The target is a type II toxin-antitoxin system RelE/ParE family toxin from Mucilaginibacter.

Target sequence (residues cited without a prefix): MSFEFRTIPNFDRELKKLAKKYPSIKQDVSELAKSLIENPFQGESLSKNCFKVRMKITSKMAGKSGGSRVITCVKVLKERITLVSIYDKSDMENISDNFLDQVLADNGLIYTSL

Starting antibody Fv (heavy chain H: and light chain L:, each numbered sequentially): VH: QVQLVQSGAEVKKPGESVKVSCKASGYTFTSYQIHWVRQAPGQGLEWMGWINNQLDLDQYNEKFKGRVTITADKSTSTAYMELSSLRSEDTAVYYCARKDFPIFYWGQGTTVTVSS VL: DIQMTQSPSSLSASVGDRVTITCKASQNIGNFIAWYQQKPGKAPKLLISSYSALVSGVPSRFSGSGSGTDFTLTISSLQPEDFATYFCQQRYSQSLTFGQGTKVEIK

Here is the predicted structure of the unmutated complex.
Amino acid sequence: MSFEFRTIPNFDRELKKLAKKYPSIKQDVSELAKSLIENPFQGESLSKNCFKVRMKITSKMAGKSGGSRVITCVKVLKERITLVSIYDKSDMENISDNFLDQVLADNGLIYTSL
Amino acid sequence: QVQLVQSGAEVKKPGESVKVSCKASGYTFTSYQIHWVRQAPGQGLEWMGWINNQLDLDQYNEKFKGRVTITADKSTSTAYMELSSLRSEDTAVYYCARKDFPIFYWGQGTTVTVSS
Amino acid sequence: DIQMTQSPSSLSASVGDRVTITCKASQNIGNFIAWYQQKPGKAPKLLISSYSALVSGVPSRFSGSGSGTDFTLTISSLQPEDFATYFCQQRYSQSLTFGQGTKVEIK
Repeated sequence: MSFEFRTIPNFDRELKKLAKKYPSIKQDVSELAKSLIENPFQGESLSKNCFKVRMKITSKMAGKSGGSRVITCVKVLKERITLVSIYDKSDMENISDNFLDQVLADNGLIYTSL
Repeated sequence: QVQLVQSGAEVKKPGESVKVSCKASGYTFTSYQIHWVRQAPGQGLEWMGWINNQLDLDQYNEKFKGRVTITADKSTSTAYMELSSLRSEDTAVYYCARKDFPIFYWGQGTTVTVSS
Repeated sequence: DIQMTQSPSSLSASVGDRVTITCKASQNIGNFIAWYQQKPGKAPKLLISSYSALVSGVPSRFSGSGSGTDFTLTISSLQPEDFATYFCQQRYSQSLTFGQGTKVEIK
């Protein structure tokens, strides 16, 4: 799929915080983006056009639980993938529905079929 | 208002390099990818590649891999395309473009002429 | 790379004619095709985007059809301002290849 990538201020803030802890995280996100080019809809469906995608944190010690989660919003008719949120699985298992709804609304990504 | 303003026309000899600039205004530069497309005289459009500065990601048309480098300077909101080892068949109008569904915003084009 | 093959390379038609231009993809691209109009000395203008979506402000005489590998741009009643070259573009892969173009001339 010929989708363009976007990030929003929430994602950028979260990535910056994680980058202080994990020097690899920005490159890990770039590798995830390459995978999303091949499969834009990967991960667990959360609600209309949003997905929770697992991402390994390369600089995290081997044998530690989980990597990170990246929340995507895929707009087929806009040919766009927006990276909405990123979090360490150690800090949070699931993003709250209220938080996700607010972040989507604040960025004009409110629920649409396509 | 979105604008993409490109550098002026270039005349080059075979074997030289050319670097075309594309200054963006009217939007948040880092929020959109910049594409480069060329059109040889009397011929179709040929996509060269794109850059995404938010994700440190780029993609190139395989035909141009090894000869083309696409870069951007966030502080000046300017994208660049450099094509090396120029040949006469590289004579074309080079466009930068930004996609914003449903349209692309295009630069005015930069004519590059490669002649001996 | 996904090759896009347009036909015909040129055509002549009269005002009011129905004009069709075809584009064949070298692999299945679903509905991820776009159509552009280009006039001499100008940058291309998008007419139809993926899923045959007509761009706002483009006259309704332009329509796109097809899926998979075979696609058609139709101009239902050719107008004098439609004299131009038309390109298809696949939007399935990031390489974004274009067809070679179809020049439409008014008789």

All structures and outcomes here come from computation, and none from measurement.

## Variant 1

With tyrosine in place of each of H:Ser31, H:Leu55 and L:Arg91, the binder is predicted to underperform the starting design, which remains the reference. No reliable pose emerges. In the reference, H:Leu55 packs against the target's Phe5 and Leu83, L:Arg91 forms a salt bridge with Glu79, and H:Ser31 only grazes Arg6. Tyrosine cannot supply the lost charge and may crowd the leucine's site.

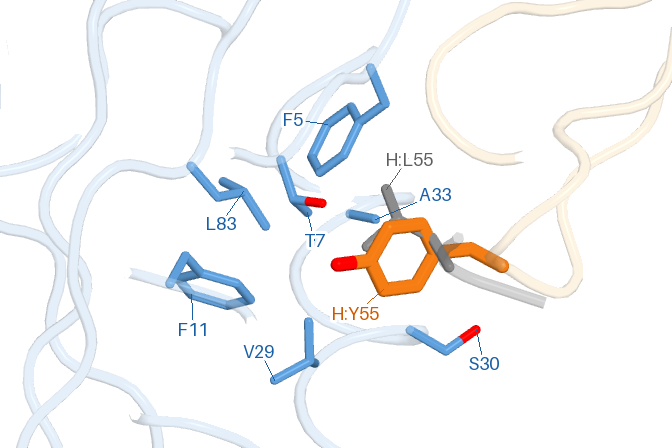
Tyrosine in place of H:Leu55 near Phe5, Ser30 and Leu83, with the old side chain gray, the new one orange and target residues blue. Only one of the repeated predictions is pictured each time, with dashes for its possible hydrogen bonds; only those that persist from model to model count as bonds in the text.

## Variant 2

Once valine is introduced in place of H:Ser31, glutamate in place of H:Asp56 and alanine in place of H:Leu57, the binder is predicted to be weaker. Its placement is uncertain. The serine and aspartate make only marginal contact, whereas H:Leu57 lies against Phe5 and Lys34, so losing its hydrophobic bulk is a plausible cause.

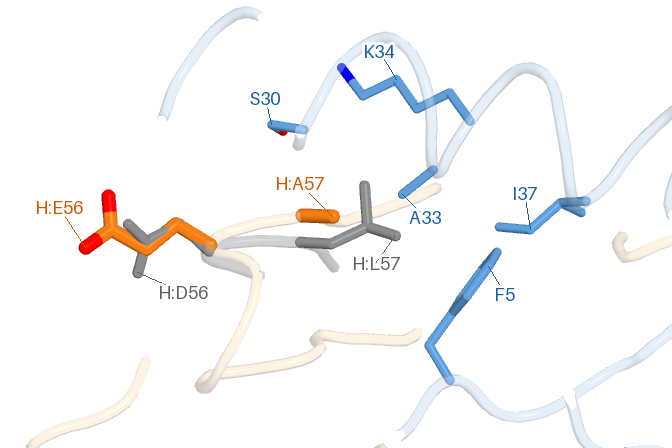
Alanine in place of H:Leu57 and glutamate in place of H:Asp56, near Phe5, Ser30 and Lys34.

## Variant 3

Arginine in place of H:Leu57, phenylalanine in place of L:Arg91 and alanine in place of L:Tyr92 are together expected to weaken binding. The model settles on no pose. The mutations could put a positive charge beside Lys34 while removing one from Glu79. L:Tyr92 binds Met1 and Ser2 through its backbone, which alanine could in principle also do.

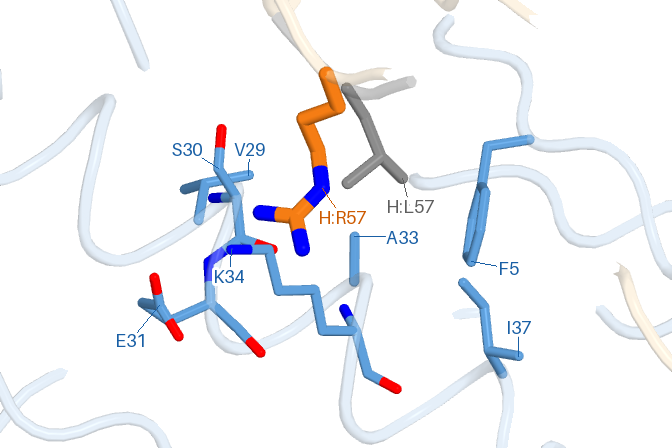
Arginine in place of H:Leu57, laid onto the reference pose near Phe5 and Lys34.

## Variant 4

With glycine in place of H:Lys99, isoleucine in place of L:Phe32 and valine in place of L:Gln94, predicted affinity decreases. The complex is not confidently modeled. In the reference, all three grip the target's N-terminus: the lysine hydrogen-bonds to Ser2 and also pairs with Glu79, the phenylalanine packs on Met1, and the glutamine binds the backbone of Met1 and Phe3. None of the new side chains can hydrogen-bond.

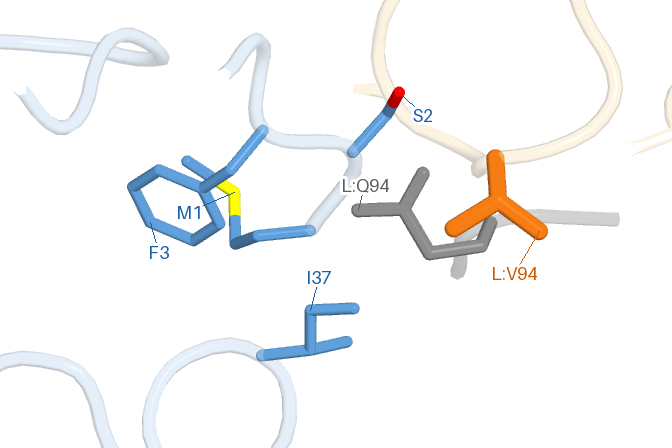
Valine in place of L:Gln94, near Met1, Ser2, Phe3 and Ile37.

## Variant 5

The variant with aspartate in place of H:Gln33, alanine in place of L:Arg91 and phenylalanine in place of L:Leu96 may well bind less tightly than the reference, according to the prediction. It has no dependable pose. H:Gln33 lies against Glu4 and hydrogen-bonds to the Phe5 backbone, so aspartate there risks repulsion. Alanine gives up the Glu79 salt bridge, while L:Leu96 has only slight contact with Ser2 to lose.

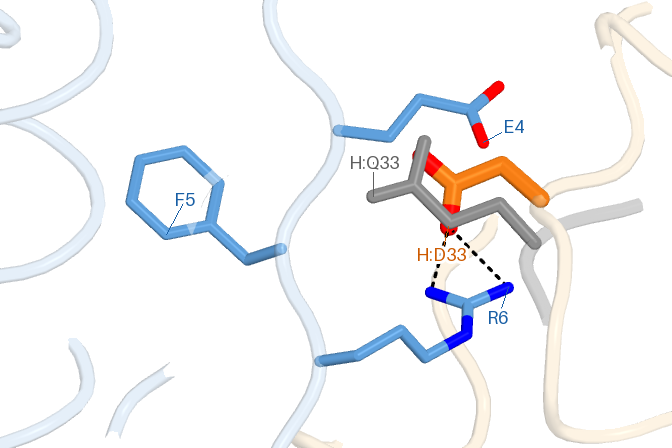
Aspartate in place of H:Gln33, near Glu4, Phe5 and Arg6.

## Variant 6

Modeling suggests that, with lysine in place of H:Gln54, aspartate in place of L:Phe32 and serine in place of L:Arg91, the binder loses affinity. No pose is convincing. H:Gln54 hydrogen-bonds to Thr7, as lysine also could. The light-chain mutations look costlier, putting a charge where a ring packs on Met1 and Val76 and again leaving Glu79 without its arginine.

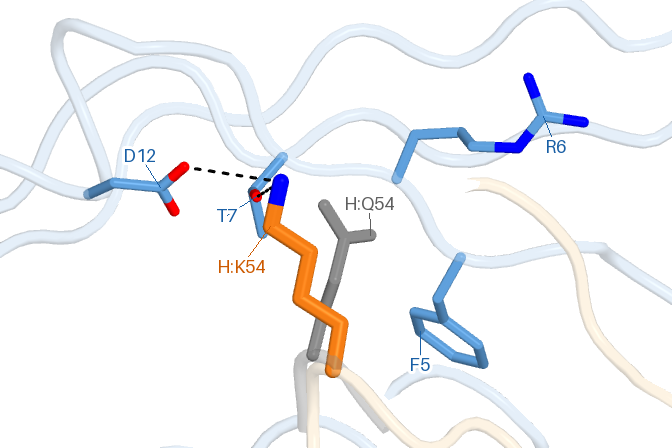
Lysine in place of H:Gln54, near Thr7 and Asp12.

## Variant 7

With histidine in place of H:Gln33, asparagine in place of H:His35 and glutamine in place of H:Leu55, the binder is predicted to fall behind the reference. Its docking is unresolved. Histidine may not reproduce the bond to the Phe5 backbone, and polar glutamine seems a poor match for Phe5 and Leu83. H:His35 merely brushes Glu4 in the reference.

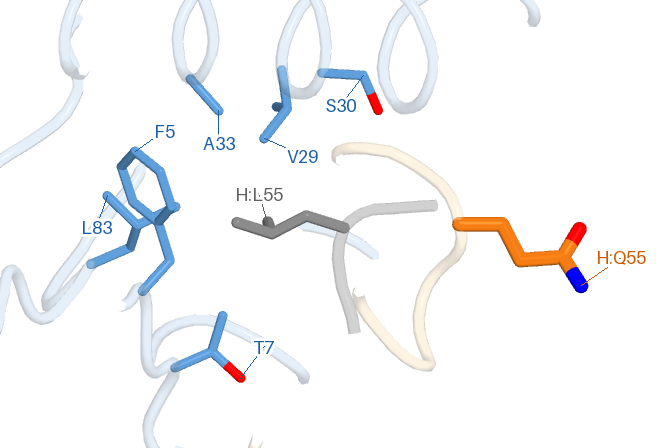
Glutamine in place of H:Leu55, laid onto the reference pose near Phe5 and Leu83.

## Variant 8

Once asparagine is introduced in place of H:Tyr32, threonine in place of H:Leu55 and tyrosine in place of H:Phe101, the modeled binder becomes weaker. Its pose is also unreliable. The shorter side chains may reduce packing on Arg6 and Phe5, and tyrosine adds a hydroxyl where H:Phe101 meets Leu77 and Lys78. Their separate effects are unknown.

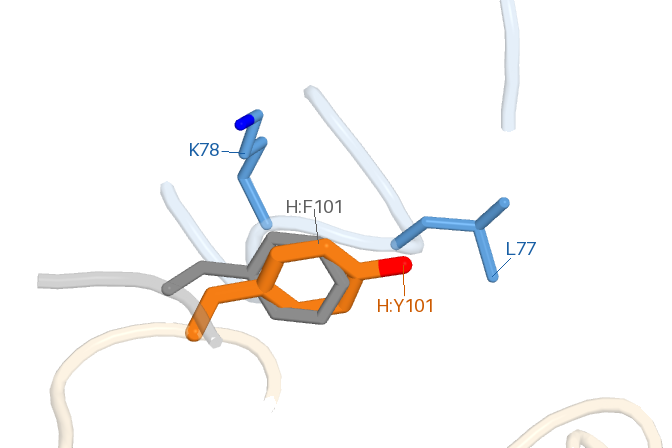
Tyrosine in place of H:Phe101, near Leu77 and Lys78.

## Variant 9

Tyrosine in place of H:Asn52, lysine in place of H:Gln54 and isoleucine in place of L:Tyr92 are together expected to improve binding greatly. This variant becomes the reference.

H:Tyr52 trades a hydrogen bond to the Phe5 backbone for packing against that residue. H:Lys54 keeps the Thr7 hydrogen bond and adds a salt bridge to Asp12, and H:Asp100 now pairs with Arg6. The light chain gives up backbone bonds to Ser2 and Phe3, although L:Ile92 still holds Met1. The heavy-chain gains probably outweigh these losses. Lysine also appears in variant 6, so its companions evidently matter.

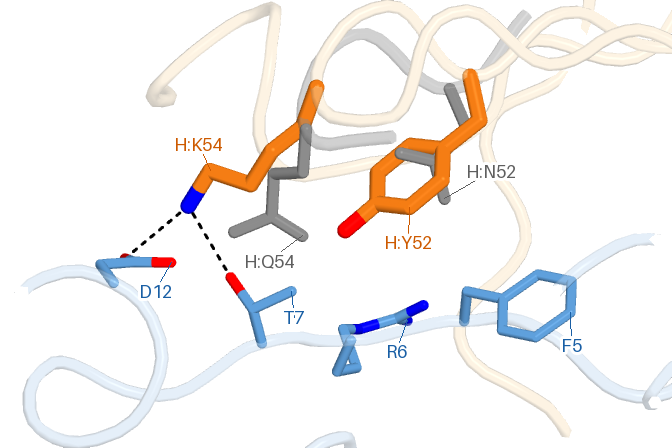
Lysine in place of H:Gln54 and tyrosine in place of H:Asn52, near Phe5, Thr7 and Asp12.

## Variant 10

With arginine in place of H:Lys99, glycine in place of H:Phe101 and tyrosine in place of L:Ile92, predicted affinity increases. The reference now takes on these mutations too.

H:Arg99 keeps the Ser2 hydrogen bond and Glu79 salt bridge, though not the lysine's salt bridge to Glu4. H:Gly101 gives up packing on Lys78 and Glu79 and forms a backbone bond to Glu4, perhaps because the CDR-H3 loop can settle closer. The restored L:Tyr92 regains Ser2 and packs on Met1. Elsewhere, H:Ser31 and H:Tyr32 gain hydrogen bonds to Arg6, and H:Tyr52 to Thr7, while H:Gln33, H:His35 and L:Gln94 lose hydrogen bonds.

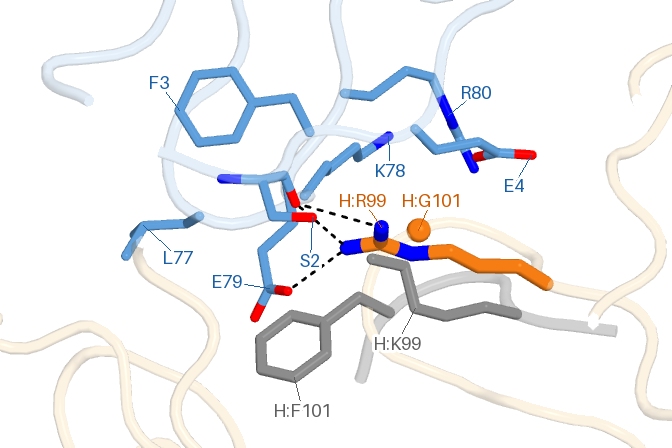
Arginine in place of H:Lys99 and glycine in place of H:Phe101, near Ser2, Glu4, Lys78 and Glu79.

## Variant 11

The variant with arginine in place of H:Tyr52, tyrosine in place of H:Gly101 and tryptophan in place of L:Tyr51 is predicted to bind far less tightly than the reference. No trustworthy pose results. Arginine removes the ring that packs on Phe5, tyrosine may push CDR-H3 away from Glu4, and tryptophan may fit poorly against Val76 and Leu77.

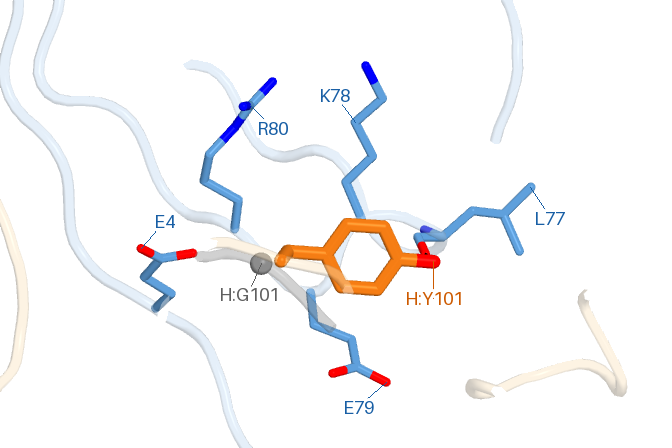
Tyrosine in place of H:Gly101, near Glu4, Lys78 and Glu79.

## Variant 12

Modeling suggests that, with valine in place of each of H:Lys54, H:Gly101 and L:Tyr92, the binder loses much of its affinity. H:Val54 can neither hydrogen-bond to Thr7 nor pair with Asp12. H:Val101 keeps the Glu4 bond and adds packing, but neighboring H:Pro102 comes off Lys78 and Glu79. L:Val92 keeps its backbone bonds without packing on Met1. A new salt bridge between H:Asp56 and Lys26 apparently cannot compensate.

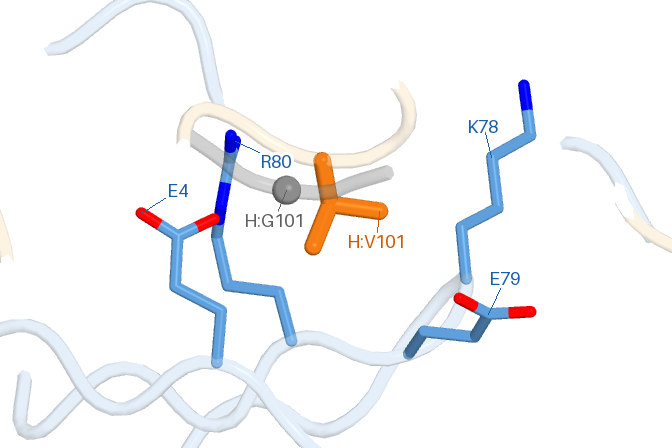
Valine in place of H:Gly101, near Glu4, Lys78 and Glu79.

## Variant 13

With tyrosine in place of H:Arg99, proline in place of L:Tyr51 and tryptophan in place of L:Tyr92, the binder is predicted to underperform the reference by a wide margin. H:Tyr99 still packs on Glu4 but loses the Ser2 bond and Glu79 salt bridge. L:Pro51 no longer reaches Val76 or Leu77, and heavy-chain hydrogen bonds to Arg6 and Thr7 disappear. L:Trp92 preserves the tyrosine's contacts, making it the least likely cause.

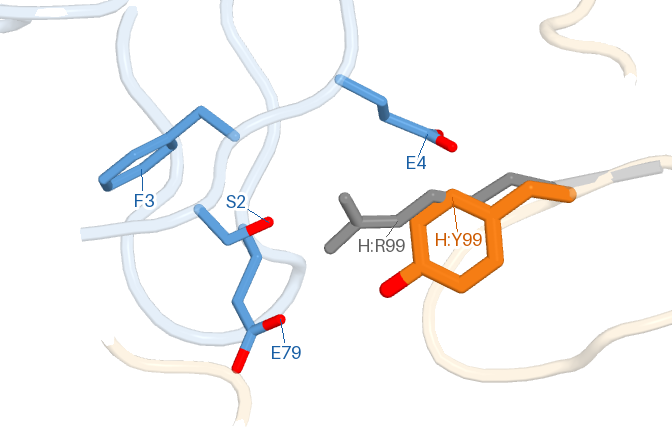
Tyrosine in place of H:Arg99, near Ser2, Glu4 and Glu79.

## Variant 14

Once arginine is introduced in place of H:Tyr32, methionine in place of H:Asp56 and glutamate in place of H:Leu57, the binder is predicted to be much weaker. H:Arg32 replaces a hydrogen bond to Arg6 with a nearby like charge, which probably repels it. H:Glu57 hydrogen-bonds to Ser30 but abandons the packing on Phe5. H:Met56, like the aspartate, hardly engages the target.

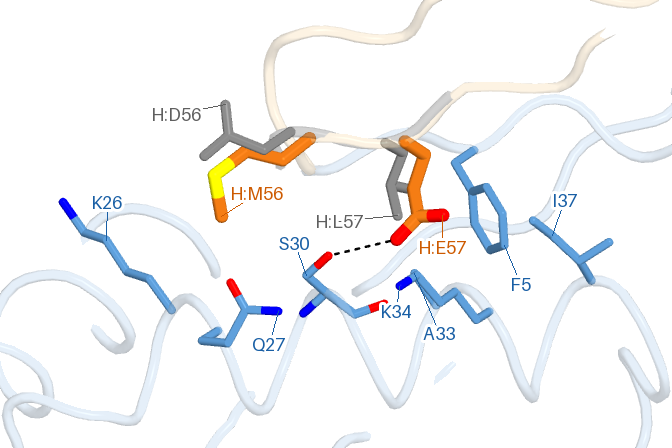
Glutamate in place of H:Leu57 and methionine in place of H:Asp56, near Phe5, Ser30 and Ala33.

## Variant 15

Aspartate in place of H:Tyr52, arginine in place of H:Gly101 and tyrosine in place of L:Ser49 are together expected to weaken binding sharply. The binder cannot be placed with confidence. Aspartate is ill suited to cover Phe5. Arginine might pair with Glu4 or Glu79, but Arg6, Lys78 and Arg80 are also close. Tyrosine adds bulk at a framework position that only skims Glu79.

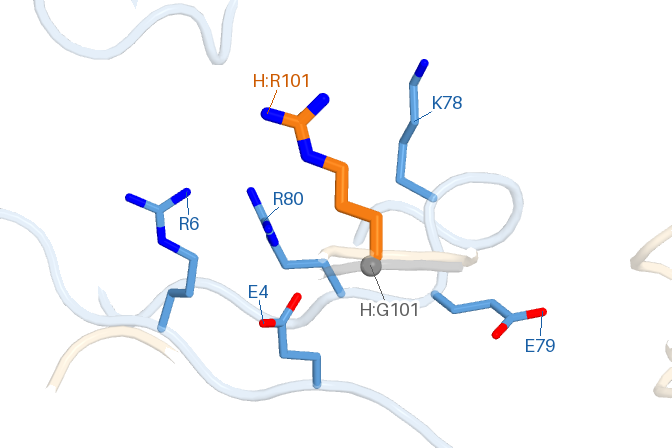
Arginine in place of H:Gly101, near Glu4, Arg6, Lys78, Glu79 and Arg80.

## Variant 16

With tryptophan in place of H:Tyr32, valine in place of H:Tyr52 and lysine in place of L:Arg91, predicted affinity decreases steeply. L:Lys91 keeps the Ser2 backbone bond and Glu79 salt bridge, so the heavy chain is the likelier cause. H:Trp32 packs more widely but loses the Arg6 hydrogen bond, and H:Val52 scarcely reaches Phe5. The links from H:Lys54 to Thr7 and from H:Asp100 to Arg6 also break.

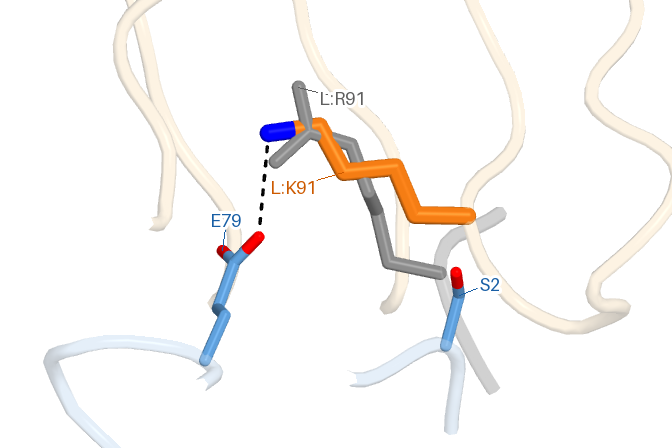
Lysine in place of L:Arg91, near Ser2 and Glu79.

## Variant 17

The variant with aspartate in place of H:Ser31, serine in place of H:Arg99 and tryptophan in place of L:Tyr92 may well bind less tightly than the reference, by prediction. H:Ser99 hydrogen-bonds to Glu4 but lets go of Ser2 and Glu79. H:Asp31 forms no salt bridge with Arg6, and hydrogen bonds to Arg6 and Thr7 are lost. L:Trp92 again keeps its contacts, which points toward the heavy chain.

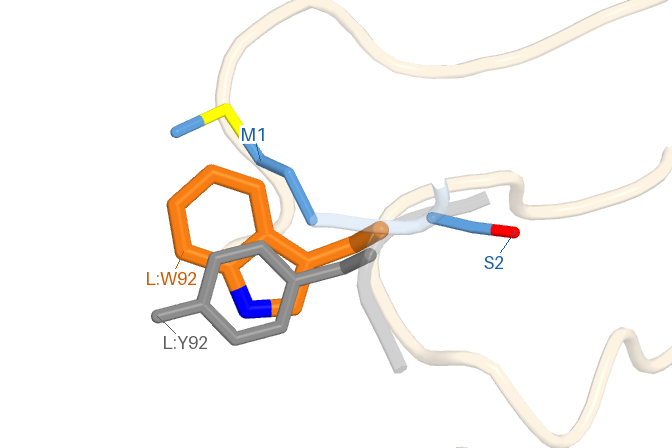
Tryptophan in place of L:Tyr92, near Met1 and Ser2.

## Variant 18

Modeling suggests that, with aspartate in place of H:Ser31, phenylalanine in place of L:Tyr92 and leucine in place of L:Gln94, the binder retains about the same affinity. The reference is unchanged. H:Asp31 keeps the backbone bond to Arg6 here, so it is unlikely to explain variant 17 alone. L:Phe92 matches the tyrosine's contacts, suggesting that the hydroxyl is dispensable. L:Leu94 still packs on Ile37, though without the glutamine's hydrogen bond or Ser2 contact.

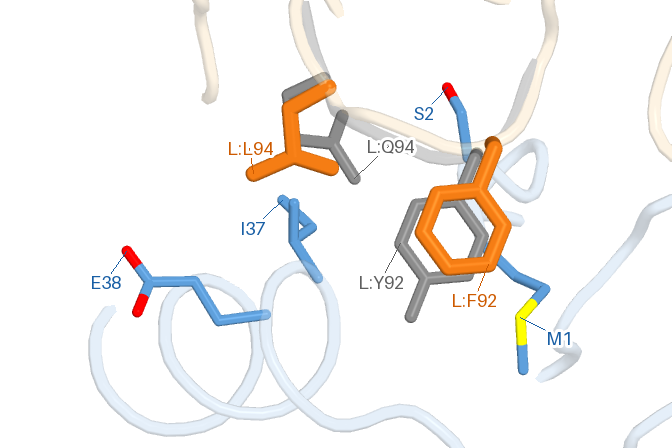
Leucine in place of L:Gln94 and phenylalanine in place of L:Tyr92, near Met1, Ser2 and Ile37.

## Final design

Variant 10 is the best overall, with a confidently modeled interface and much stronger predicted binding than the start. It carries H:Tyr52, H:Lys54, H:Arg99 and H:Gly101, with the original light chain.

Final sequence: VH: QVQLVQSGAEVKKPGESVKVSCKASGYTFTSYQIHWVRQAPGQGLEWMGWIYNKLDLDQYNEKFKGRVTITADKSTSTAYMELSSLRSEDTAVYYCARRDGPIFYWGQGTTVTVSS VL: DIQMTQSPSSLSASVGDRVTITCKASQNIGNFIAWYQQKPGKAPKLLISSYSALVSGVPSRFSGSGSGTDFTLTISSLQPEDFATYFCQQRYSQSLTFGQGTKVEIK

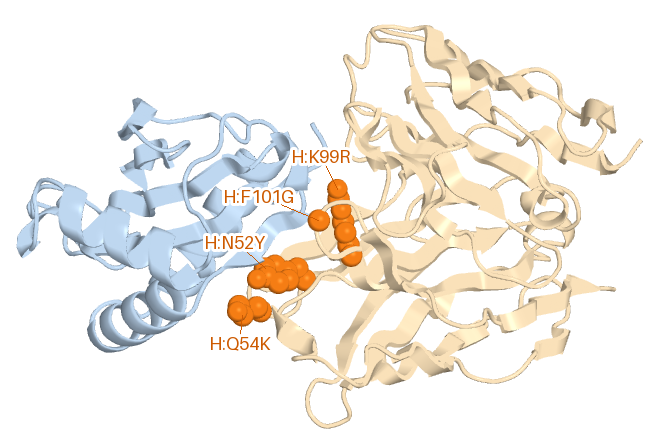
The whole final complex, with the target pale blue, the binder pale orange and side chains that differ from the start as orange spheres.

## What the target wants

The predictions favor a binder that follows the target from Met1 to Thr7 while also holding Asp12 and Glu79. Every variant combines mutations, so preferences at single positions are inferences.

Around Phe5, they favor tyrosine at H:52 and leucines at H:55 and H:57. Positive side chains suit H:54, facing Asp12, and H:99 and L:91, facing Glu79. Arg6 is served by the hydrogen-bonding H:Tyr32 and the acidic H:Asp100. Glycine is favored at H:101, where the backbone meets Glu4. On the light chain, L:Phe32 and L:Tyr51 cover Met1, Val76 and Leu77, while L:92 binds through its backbone and accepts tyrosine or phenylalanine. H:31 and L:94 appear to allow some variation.

The predictions disfavor small or charged replacements around Phe5, a positive charge at H:32 beside Arg6, renewed bulk at H:101, and removal of the charges that pair with Asp12 and Glu79.